The target was SUKH-1, an SMI1/KNR4 family protein from Janthinobacterium. Its binding site combined a helical stretch, carrying aromatic, aliphatic and charged side chains, with neighboring loops.

Target sequence: MRLAPVIAAVAPYWRASPGATPASLAAIEQAMGLPLPPDLHDFLCWSDGGAGDVDGQSLSLWPARELVALNGAYQLQRYLGGQCLGIGSDGGPLCLLLDYRAGATPALAYVNFGDLDPAEVRVIAPAFGEGMALLAAGLRLD

The binder was an antibody Fv, which started as: VH: QVQLVQSGAEVKKPGASVKVSCKASGYNFTLYLTHWVRQAPGQGLEWMGYIESYFNITKYNEKFRGKATMTSDTSASTAYMELSSLRSDDTAVYYCARQNPDGMALLYWGQGTTVTVSS VL: DIVMTQSPSTLSASVGDRVTITCKASQDIGGYNAWYQQKPGKAPKLLISDSPNLQSGVPSRFSGSGSGTEFTLTISSLQPDDFATYFCQQDKYMPLTFGQGTKLEIK

Folding the sequences together gives this model.
């Protein structure tokens, strides 16, 4: 997935932050034992987390410096297994995450923070960039 | 050393409010949720909810929604719980607690804050 | 909400006895069970998490077992320090829920 299409789709609605450094992203990969997919890596280098209201739906991505901490605080790997990485939320009950269970390219997915069970993970799209483009086009999470 | 130090005991009249503090030390406050647990006199333990301190996202036990308001000050490593419209059945010991690294079992506890509501 | 039901509510025993406290969950909680000890005027103390995992510093006479819906806490040889109230908990689902407690008294 090329960086420019996902950024172009999302940028009109996104309140961006200064980009993360490659070193900070490498630290996440080291700490979590999971590679960041290139489209998420490039997104975070453009905007280190941030938030948007996409067609009336609130979304946020966690900044790199807090990503390991928030995964730990919610115990996401304990409840969902080691093949997942939380990356954001809807500011309420839903956690946005990468789901590595299907293969080397993780899917963008979500789960309710109050029901952290692998069977309750719902896939949005097979890749982060595709999922973000669907959300920017008005896909609703339930 | 991990410590959770709570504010002192409070005696209140019905209808008042109270704000209990829980100062954390010895760990990175944002790595763990802060939980609140209530224990009425001679009763068991009731989980009230948690706060995630980076975004101030809260999860309440529905029993306490509208009664309790949880907040935090990450720069002071301190969690707060405010109880509003106090009634005599709000008399209890209120604990803050931090979860186990490997789950949501509660490993470290504050000493408890006794709130007494008497008319 | 998951209801955790302990039995017995009160247990009288002597130093040296083997005691067992049981806890039943209203739904399958896998191994997501914890046990706490509480003495009067003190905060609860975590003994066991993710049964049977004994917390650091807890004497080996304490053990936990069970999965799914039924869990036990066993004290193999009761010591004077063990007279307290014991609570089970589930931590698989929110809200976190505790059993009603078992008071262990000297006989």
């Amino acid at each position: 997935m090329r960086l420019a299409p996902v950024i172009a789709a999302v940028a009109p609605y996104w309140r961006a932050s200064p980009g993360a450094t490659p070193a900070s992203l490498a630290a996440i990969e080291q700490a979590m034992g999971l590679p960041l997919p290139p489209d998420l890596h490039d997104f975070l280098c453009w905007s280190d987390g941030g938030a948007g209201d996409v067609d009336g739906q609130s979304l946020s991505l966690w900044p790199a410096r807090e990503l390991v901490a928030l995964n730990g605080a919610y115990q996401l790997q304990r409840y969902l297994g080691g093949q997942c990485l939380g990356i954001g939320s809807d500011g309420g009950p839903l956690c946005l995450l990468l789901d590595y269970r299907a293969g080397a390219t993780p899917a963008l997915a979500y789960v309710n923070f109050g029901d952290l069970d692998p069977a309750e993970v719902r896939v949005i799209a097979p890749a982060f960039g595709e999922g973000m483009a669907l959300l920017a086009a008005g896909l609703r999470l339930d | 050393q991990v410590q959770l130090v709570q504010s002192g005991a409070e005696v209140k009249k019905p209808g008042a409010s109270v704000k209990v503090s829980c100062k954390a030390s010895g760990y990175n406050f944002t790595l763990y949720l802060t939980h609140w647990v209530r224990q009425a006199p001679g009763q068991g333990l009731e989980w009230m909810g948690y706060i995630e301190s980076y975004f101030n996202i809260t999860k309440y036990n529905e029993k306490f929604r509208g009664k309790a308001t949880m907040t935090s000050d990450t720069s002071a490593s301190t969690a707060y719980m405010e109880l509003s419209s106090l009634r005599s059945d709000d008399t209890a010991v209120y604990y803050c607690a931090r979860q186990n690294p490997d789950g949501m079992a509660l490993l470290y506890w504050g000493q408890g804050t006794t709130v007494t509501v008497s008319s | 909400d998951i209801v955790m039901t302990q039995s017995p509510s009160t247990l009288s025993a002597s130093v040296g006895d083997r005691v067992t406290i049981t806890c039943k969950a209203s739904q399958d909680i896998g191994g997501y069970n914890a046990w706490y000890q509480q003495k009067p005027g003190k905060a609860p103390k975590l003994l066991i998490s993710d049964s049977p995992n004994l917390q650091s510093g807890v004497p080996s006479r304490f053990s936990g077992s069970g999965s799914g819906t039924e869990f036990t806490l066993t004290i193999s040889s009761l010591q004077p320090d063990d007279f307290a109230t014991y609570f089970c908990q589930q931590d698989k689902y929110m809200p976190l829920t505790f059993g009603q407690g078992t008071k262990l008294e000297i006989k």

Residues are numbered sequentially along each chain, not by an antibody scheme. All structures and binding effects here were computed rather than measured. Each mutant was built on the best design so far, called the working design, and compared with it.

## Heavy Tyr50Asn + Glu52Leu

For the heavy Tyr50Asn + Glu52Leu mutant, predicted affinity declined sharply. Both original CDR-H2 residues had rested against target Tyr74, and Glu52 also reached target Leu70. The mutant could not be placed reliably on the target, so its contacts were unknown. Trading a broad ring for a short amide, and a charged side chain for a branched hydrocarbon, may have spoiled the fit around Tyr74, but neither swap could be blamed alone. Both were dropped.

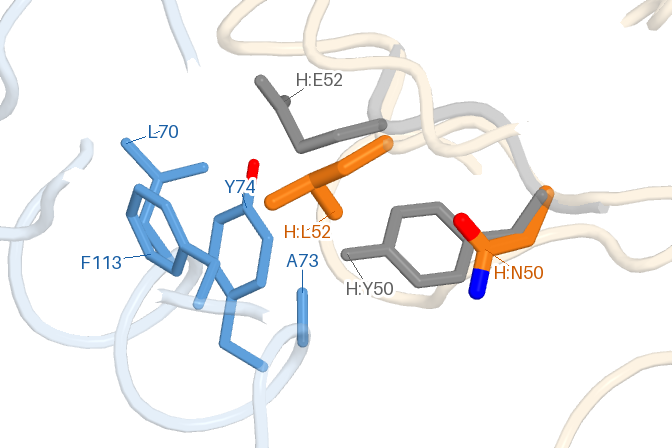
Heavy Tyr50Asn + Glu52Leu overlaid on the earlier pose, with old side chains in gray, new ones in orange, and target Leu70, Ala73, Tyr74 and Phe113 in blue. Each close-up shows one of several predicted models, with close polar atoms joined by dashes; only those that persist from model to model count as bonds in the text.

## Light Tyr32Phe

Computed affinity following light Tyr32Phe turned out much lower. This CDR-L1 tyrosine had lain against target Arg78 and Tyr79, and the mutant gave no trustworthy bound structure. Phenylalanine lacks only the hydroxyl, which suggested that a polar tip mattered beside these residues. No hydrogen bond had been identified for it, however, so the contacts did not explain the size of the loss. Tyrosine stayed.

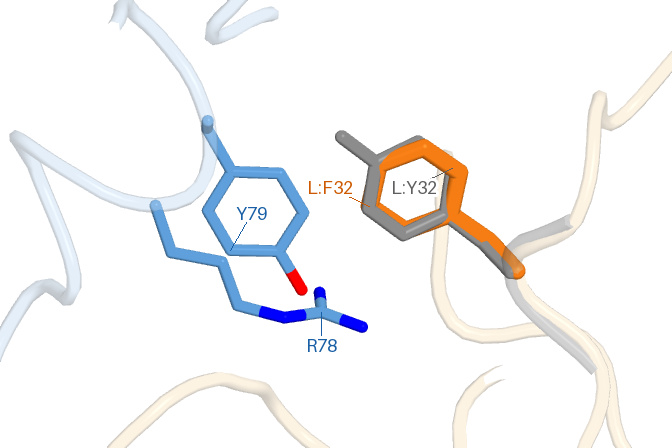
Light Tyr32Phe overlaid on the earlier pose, beside target Arg78 and Tyr79.

## Heavy Thr30Phe

When heavy Thr30Phe was modeled, the complex was destabilized. The CDR-H1 threonine had only grazed target Glu66, Ala69 and Ala73, and the mutant's binding position was uncertain. A bulky ring may have crowded this edge of the interface or disturbed the loop. The swap was discarded.

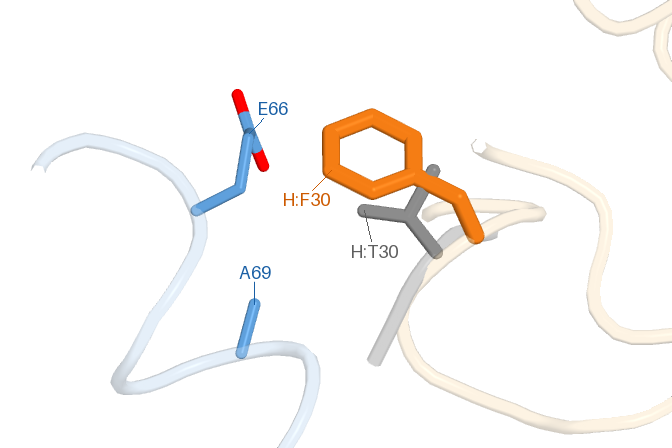
Heavy Thr30Phe with target Glu66 and Ala69.

## Heavy Leu33Thr

Introducing heavy Leu33Thr greatly decreased predicted affinity. From CDR-H1, the leucine had covered target Ala73 and Tyr74. Threonine is shorter and more polar, so it probably could not supply the same hydrophobic cover, although there was no dependable model of the mutant complex to check. Leucine was retained.

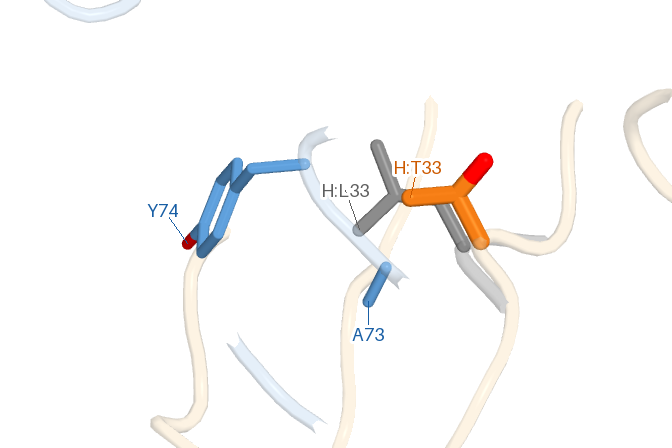
Heavy Leu33Thr overlaid on the earlier pose, near target Ala73 and Tyr74.

## Heavy Gly103Ser

For the heavy Gly103Ser mutant, predicted affinity improved greatly. Glycine and serine at this CDR-H3 position both used their backbone to hydrogen bond to target Gln75. The difference appeared in the neighbors: heavy Asn100 and Met104 gained backbone hydrogen bonds to Gln75, while heavy Pro101 lost its own. Serine allows fewer backbone conformations than glycine, so it may have steadied the loop in a shape suited to the target. This mutant became the working design.

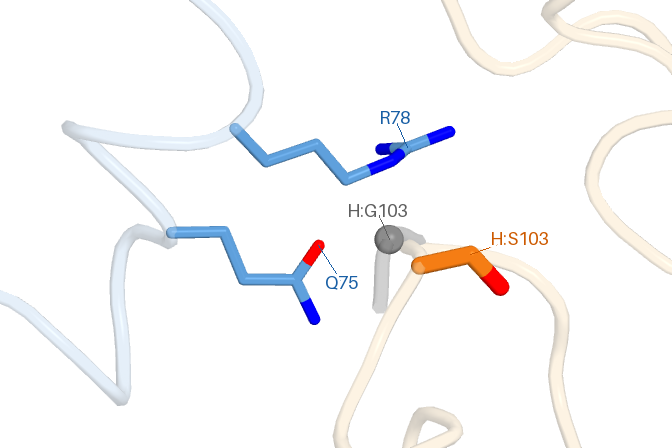
Heavy Gly103Ser with target Gln75 and Arg78.

## Light Gly30Lys

Following light Gly30Lys, computed affinity came out higher. The CDR-L1 glycine had made no consistent contact, whereas lysine formed a salt bridge with target Asp117. Light Lys92 gained a bridge to the same aspartate. A long, positively charged side chain plausibly helped by extending the interface to this acidic target loop. The swap was carried forward alongside heavy Ser103.

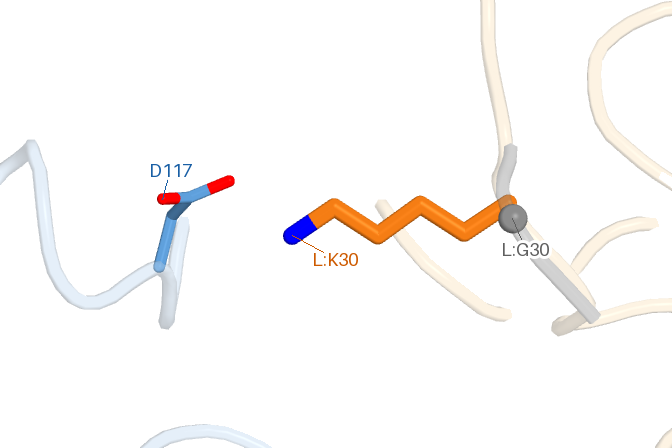
Light Gly30Lys with target Asp117.

## Heavy Phe55Tyr

Modeling heavy Phe55Tyr left the stability of the complex about the same. In the working design, this CDR-H2 phenylalanine sat against target Trp62, Pro63 and Leu70. Tyrosine kept Trp62 and Leu70 but lost Pro63. Either ring seemed adequate for this hydrophobic patch, and the hydroxyl brought no evident benefit, so phenylalanine stayed.

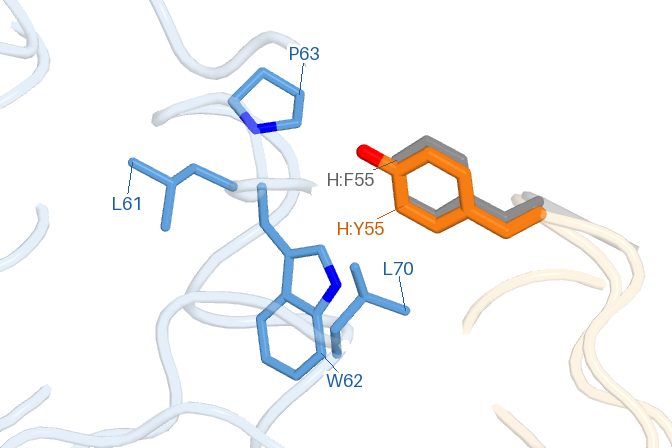
Heavy Phe55Tyr among target Leu61, Trp62, Pro63 and Leu70.

## Heavy Tyr54Phe

Putting heavy Tyr54Phe into the binder left its predicted affinity essentially unchanged. The CDR-H2 ring still leaned on target Pro63 and Glu66, but the hydrogen bond to target Arg65 disappeared. That bond apparently contributed little, as can happen when water competes for the same groups. The working design kept tyrosine.

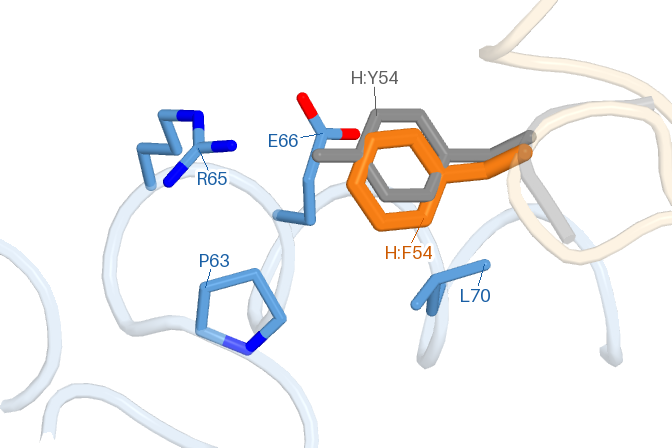
Heavy Tyr54Phe with target Pro63, Arg65, Glu66 and Leu70.

## Heavy Ile57Leu

For the heavy Ile57Leu mutant, computed affinity held roughly steady. Isoleucine in CDR-H2 had brushed target Tyr74 and Gly91, and leucine settled more closely against Gly91. Moving the branch point preserved size and hydrophobicity, which probably explained the indifference of this peripheral position. The swap was not adopted.

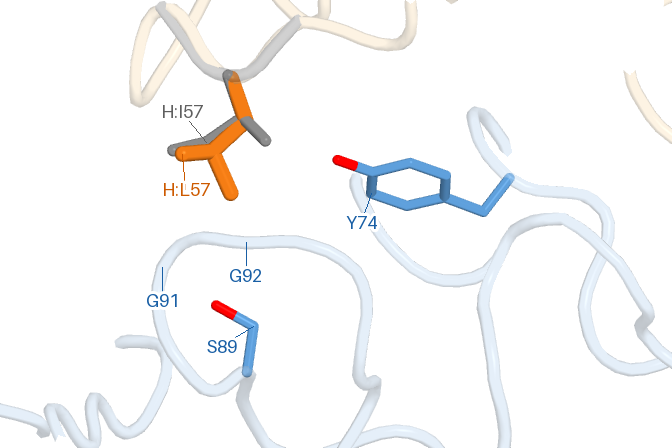
Heavy Ile57Leu near target Tyr74, Ser89, Gly91 and Gly92.

## Heavy Gln99Trp + light Met94Ser

Predicted affinity after heavy Gln99Trp + light Met94Ser turned out far lower. The CDR-H3 glutamine had hydrogen bonded to the backbone of target Ala73. The CDR-L3 methionine had nestled against target Gly114, with a hydrogen bond between their backbones. No convincing complex emerged for the mutant. Tryptophan may have been too bulky, or serine too small to replace methionine's contact, but the two effects could not be separated. Neither swap was kept.

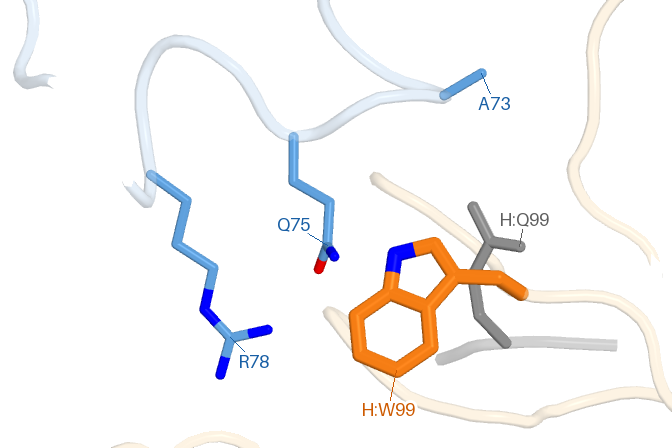
Heavy Gln99Trp with target Ala73, Gln75 and Arg78.

## Heavy Asn100Asp

When heavy Asn100Asp was modeled, the complex was about as stable as before. Aspartate preserved this CDR-H3 position's hydrogen bond to target Gln75, understandably, since it came from the backbone. Nearby, heavy Pro101 regained its backbone bond to Gln75 and heavy Met104 lost its own. The loop thus seemed able to hold Gln75 in more than one way. Asparagine remained.

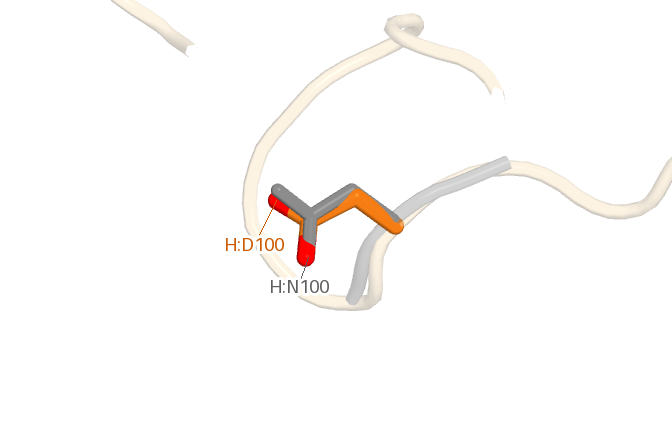
Heavy Asn100Asp, with no target residue close enough to be drawn.

## Heavy Ser103Gly

Introducing heavy Ser103Gly decreased the binder's predicted affinity. The position kept its backbone bond to target Gln75, while heavy Pro101 replaced Met104 as another partner of that residue. Light Asp91 also lost its salt bridge to target Arg78.

The same exchange of partners had been harmless with Asn100Asp, and the starting design had formed the Asp91 bridge despite its glycine. No single contact therefore accounted for the preference for serine, though reduced loop flexibility remained a plausible reason. Serine stayed.

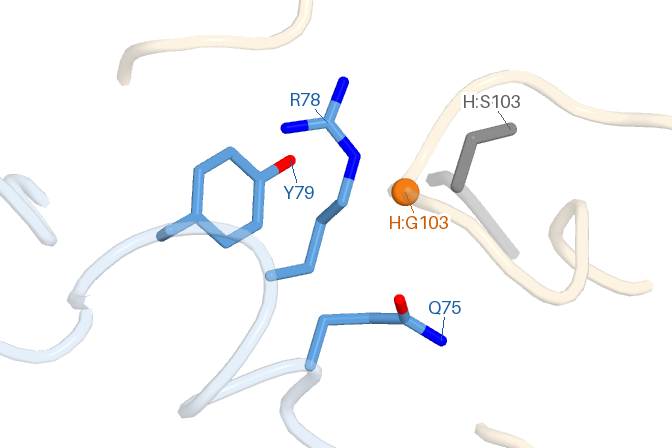
Heavy Ser103Gly with target Gln75, Arg78 and Tyr79.

## Heavy Pro101Glu + light Tyr93Ser

For the heavy Pro101Glu + light Tyr93Ser mutant, predicted affinity improved. In CDR-H3, glutamate only skimmed target Gln75, as proline had. In CDR-L3, tyrosine had pressed against target Asp115, whereas serine made light contact with Gly114 and Asp115. Neighboring light Lys92 gained a salt bridge to Asp115. Removing the ring may have given that lysine access, but neither swap was tested alone, so the credit belonged to the pair. Both entered the working design.

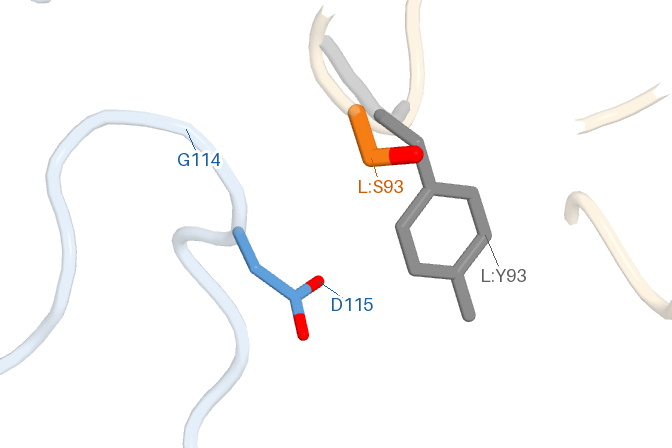
Light Tyr93Ser beside target Gly114 and Asp115.

## Heavy Tyr54Lys

Computed affinity following heavy Tyr54Lys was lower. Lysine stayed against target Glu66 and formed a salt bridge with it, but gave up tyrosine's contact with Pro63 and hydrogen bond to Arg65. Adjacent heavy Phe55 also lost contact with target Trp62. Because phenylalanine at position 54 had shed the Arg65 bond without a clear penalty, the missing ring was the likelier cause. Tyrosine was retained.

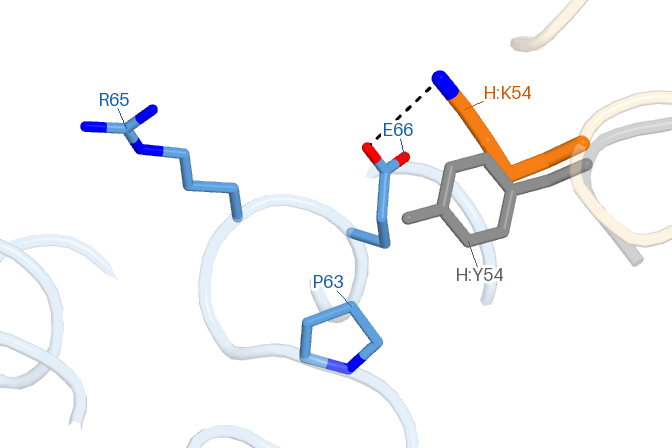
Heavy Tyr54Lys with target Pro63, Arg65 and Glu66.

## The resulting design and the target's preferences

The best design overall carried heavy Pro101Glu + Gly103Ser and light Gly30Lys + Tyr93Ser. It was predicted to bind much better than the starting Fv, and its interface was modeled with confidence.

Final sequence: VH: QVQLVQSGAEVKKPGASVKVSCKASGYNFTLYLTHWVRQAPGQGLEWMGYIESYFNITKYNEKFRGKATMTSDTSASTAYMELSSLRSDDTAVYYCARQNEDSMALLYWGQGTTVTVSS VL: DIVMTQSPSTLSASVGDRVTITCKASQDIKGYNAWYQQKPGKAPKLLISDSPNLQSGVPSRFSGSGSGTEFTLTISSLQPDDFATYFCQQDKSMPLTFGQGTKLEIK

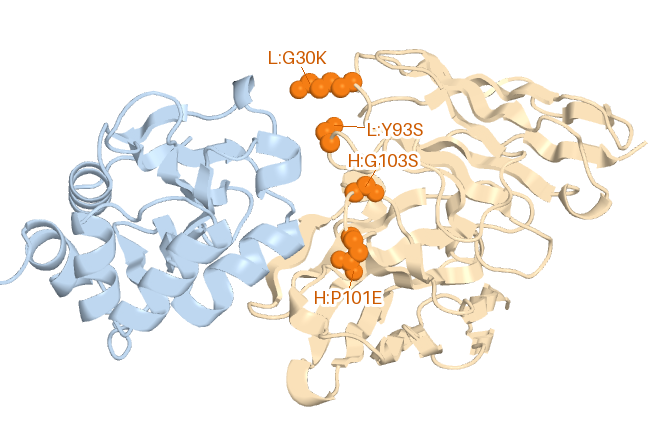
The whole final complex, with the target in pale blue, the binder in pale orange and side chains that differ from the start as orange spheres.

On the heavy chain, the predictions favored preserving the cover around target Ala73 and Tyr74, with hydrophobic Leu33 and the Tyr50 and Glu52 pair. They also favored aromatic rings at heavy 54 and 55, facing target Trp62, Pro63 and Leu70, where tyrosine and phenylalanine served about equally. In CDR-H3, the preferred arrangement had Gln99 bonding to target Ala73, backbone hydrogen bonds to target Gln75, and serine rather than glycine at 103.

On the light chain, the favored design kept Tyr32, hydroxyl included, against target Arg78 and Tyr79. Light Asp50 and Asp91 paired with Arg78, although neither was varied. Light Lys30 and Lys92 supplied positive charge to the target loop bearing Asp115 and Asp117, while light Met94 held target Gly114.

The predictions argued against a bulky ring at heavy 30, a small polar residue at heavy 33, and trading the heavy 54 ring for a salt bridge. The paired swaps at heavy 50 and 52, and at heavy 99 and light 94, were also disfavored. Chemical similarity alone was a poor guide, since removing a tyrosine hydroxyl was predicted to be harmless at heavy 54 and very costly at light 32.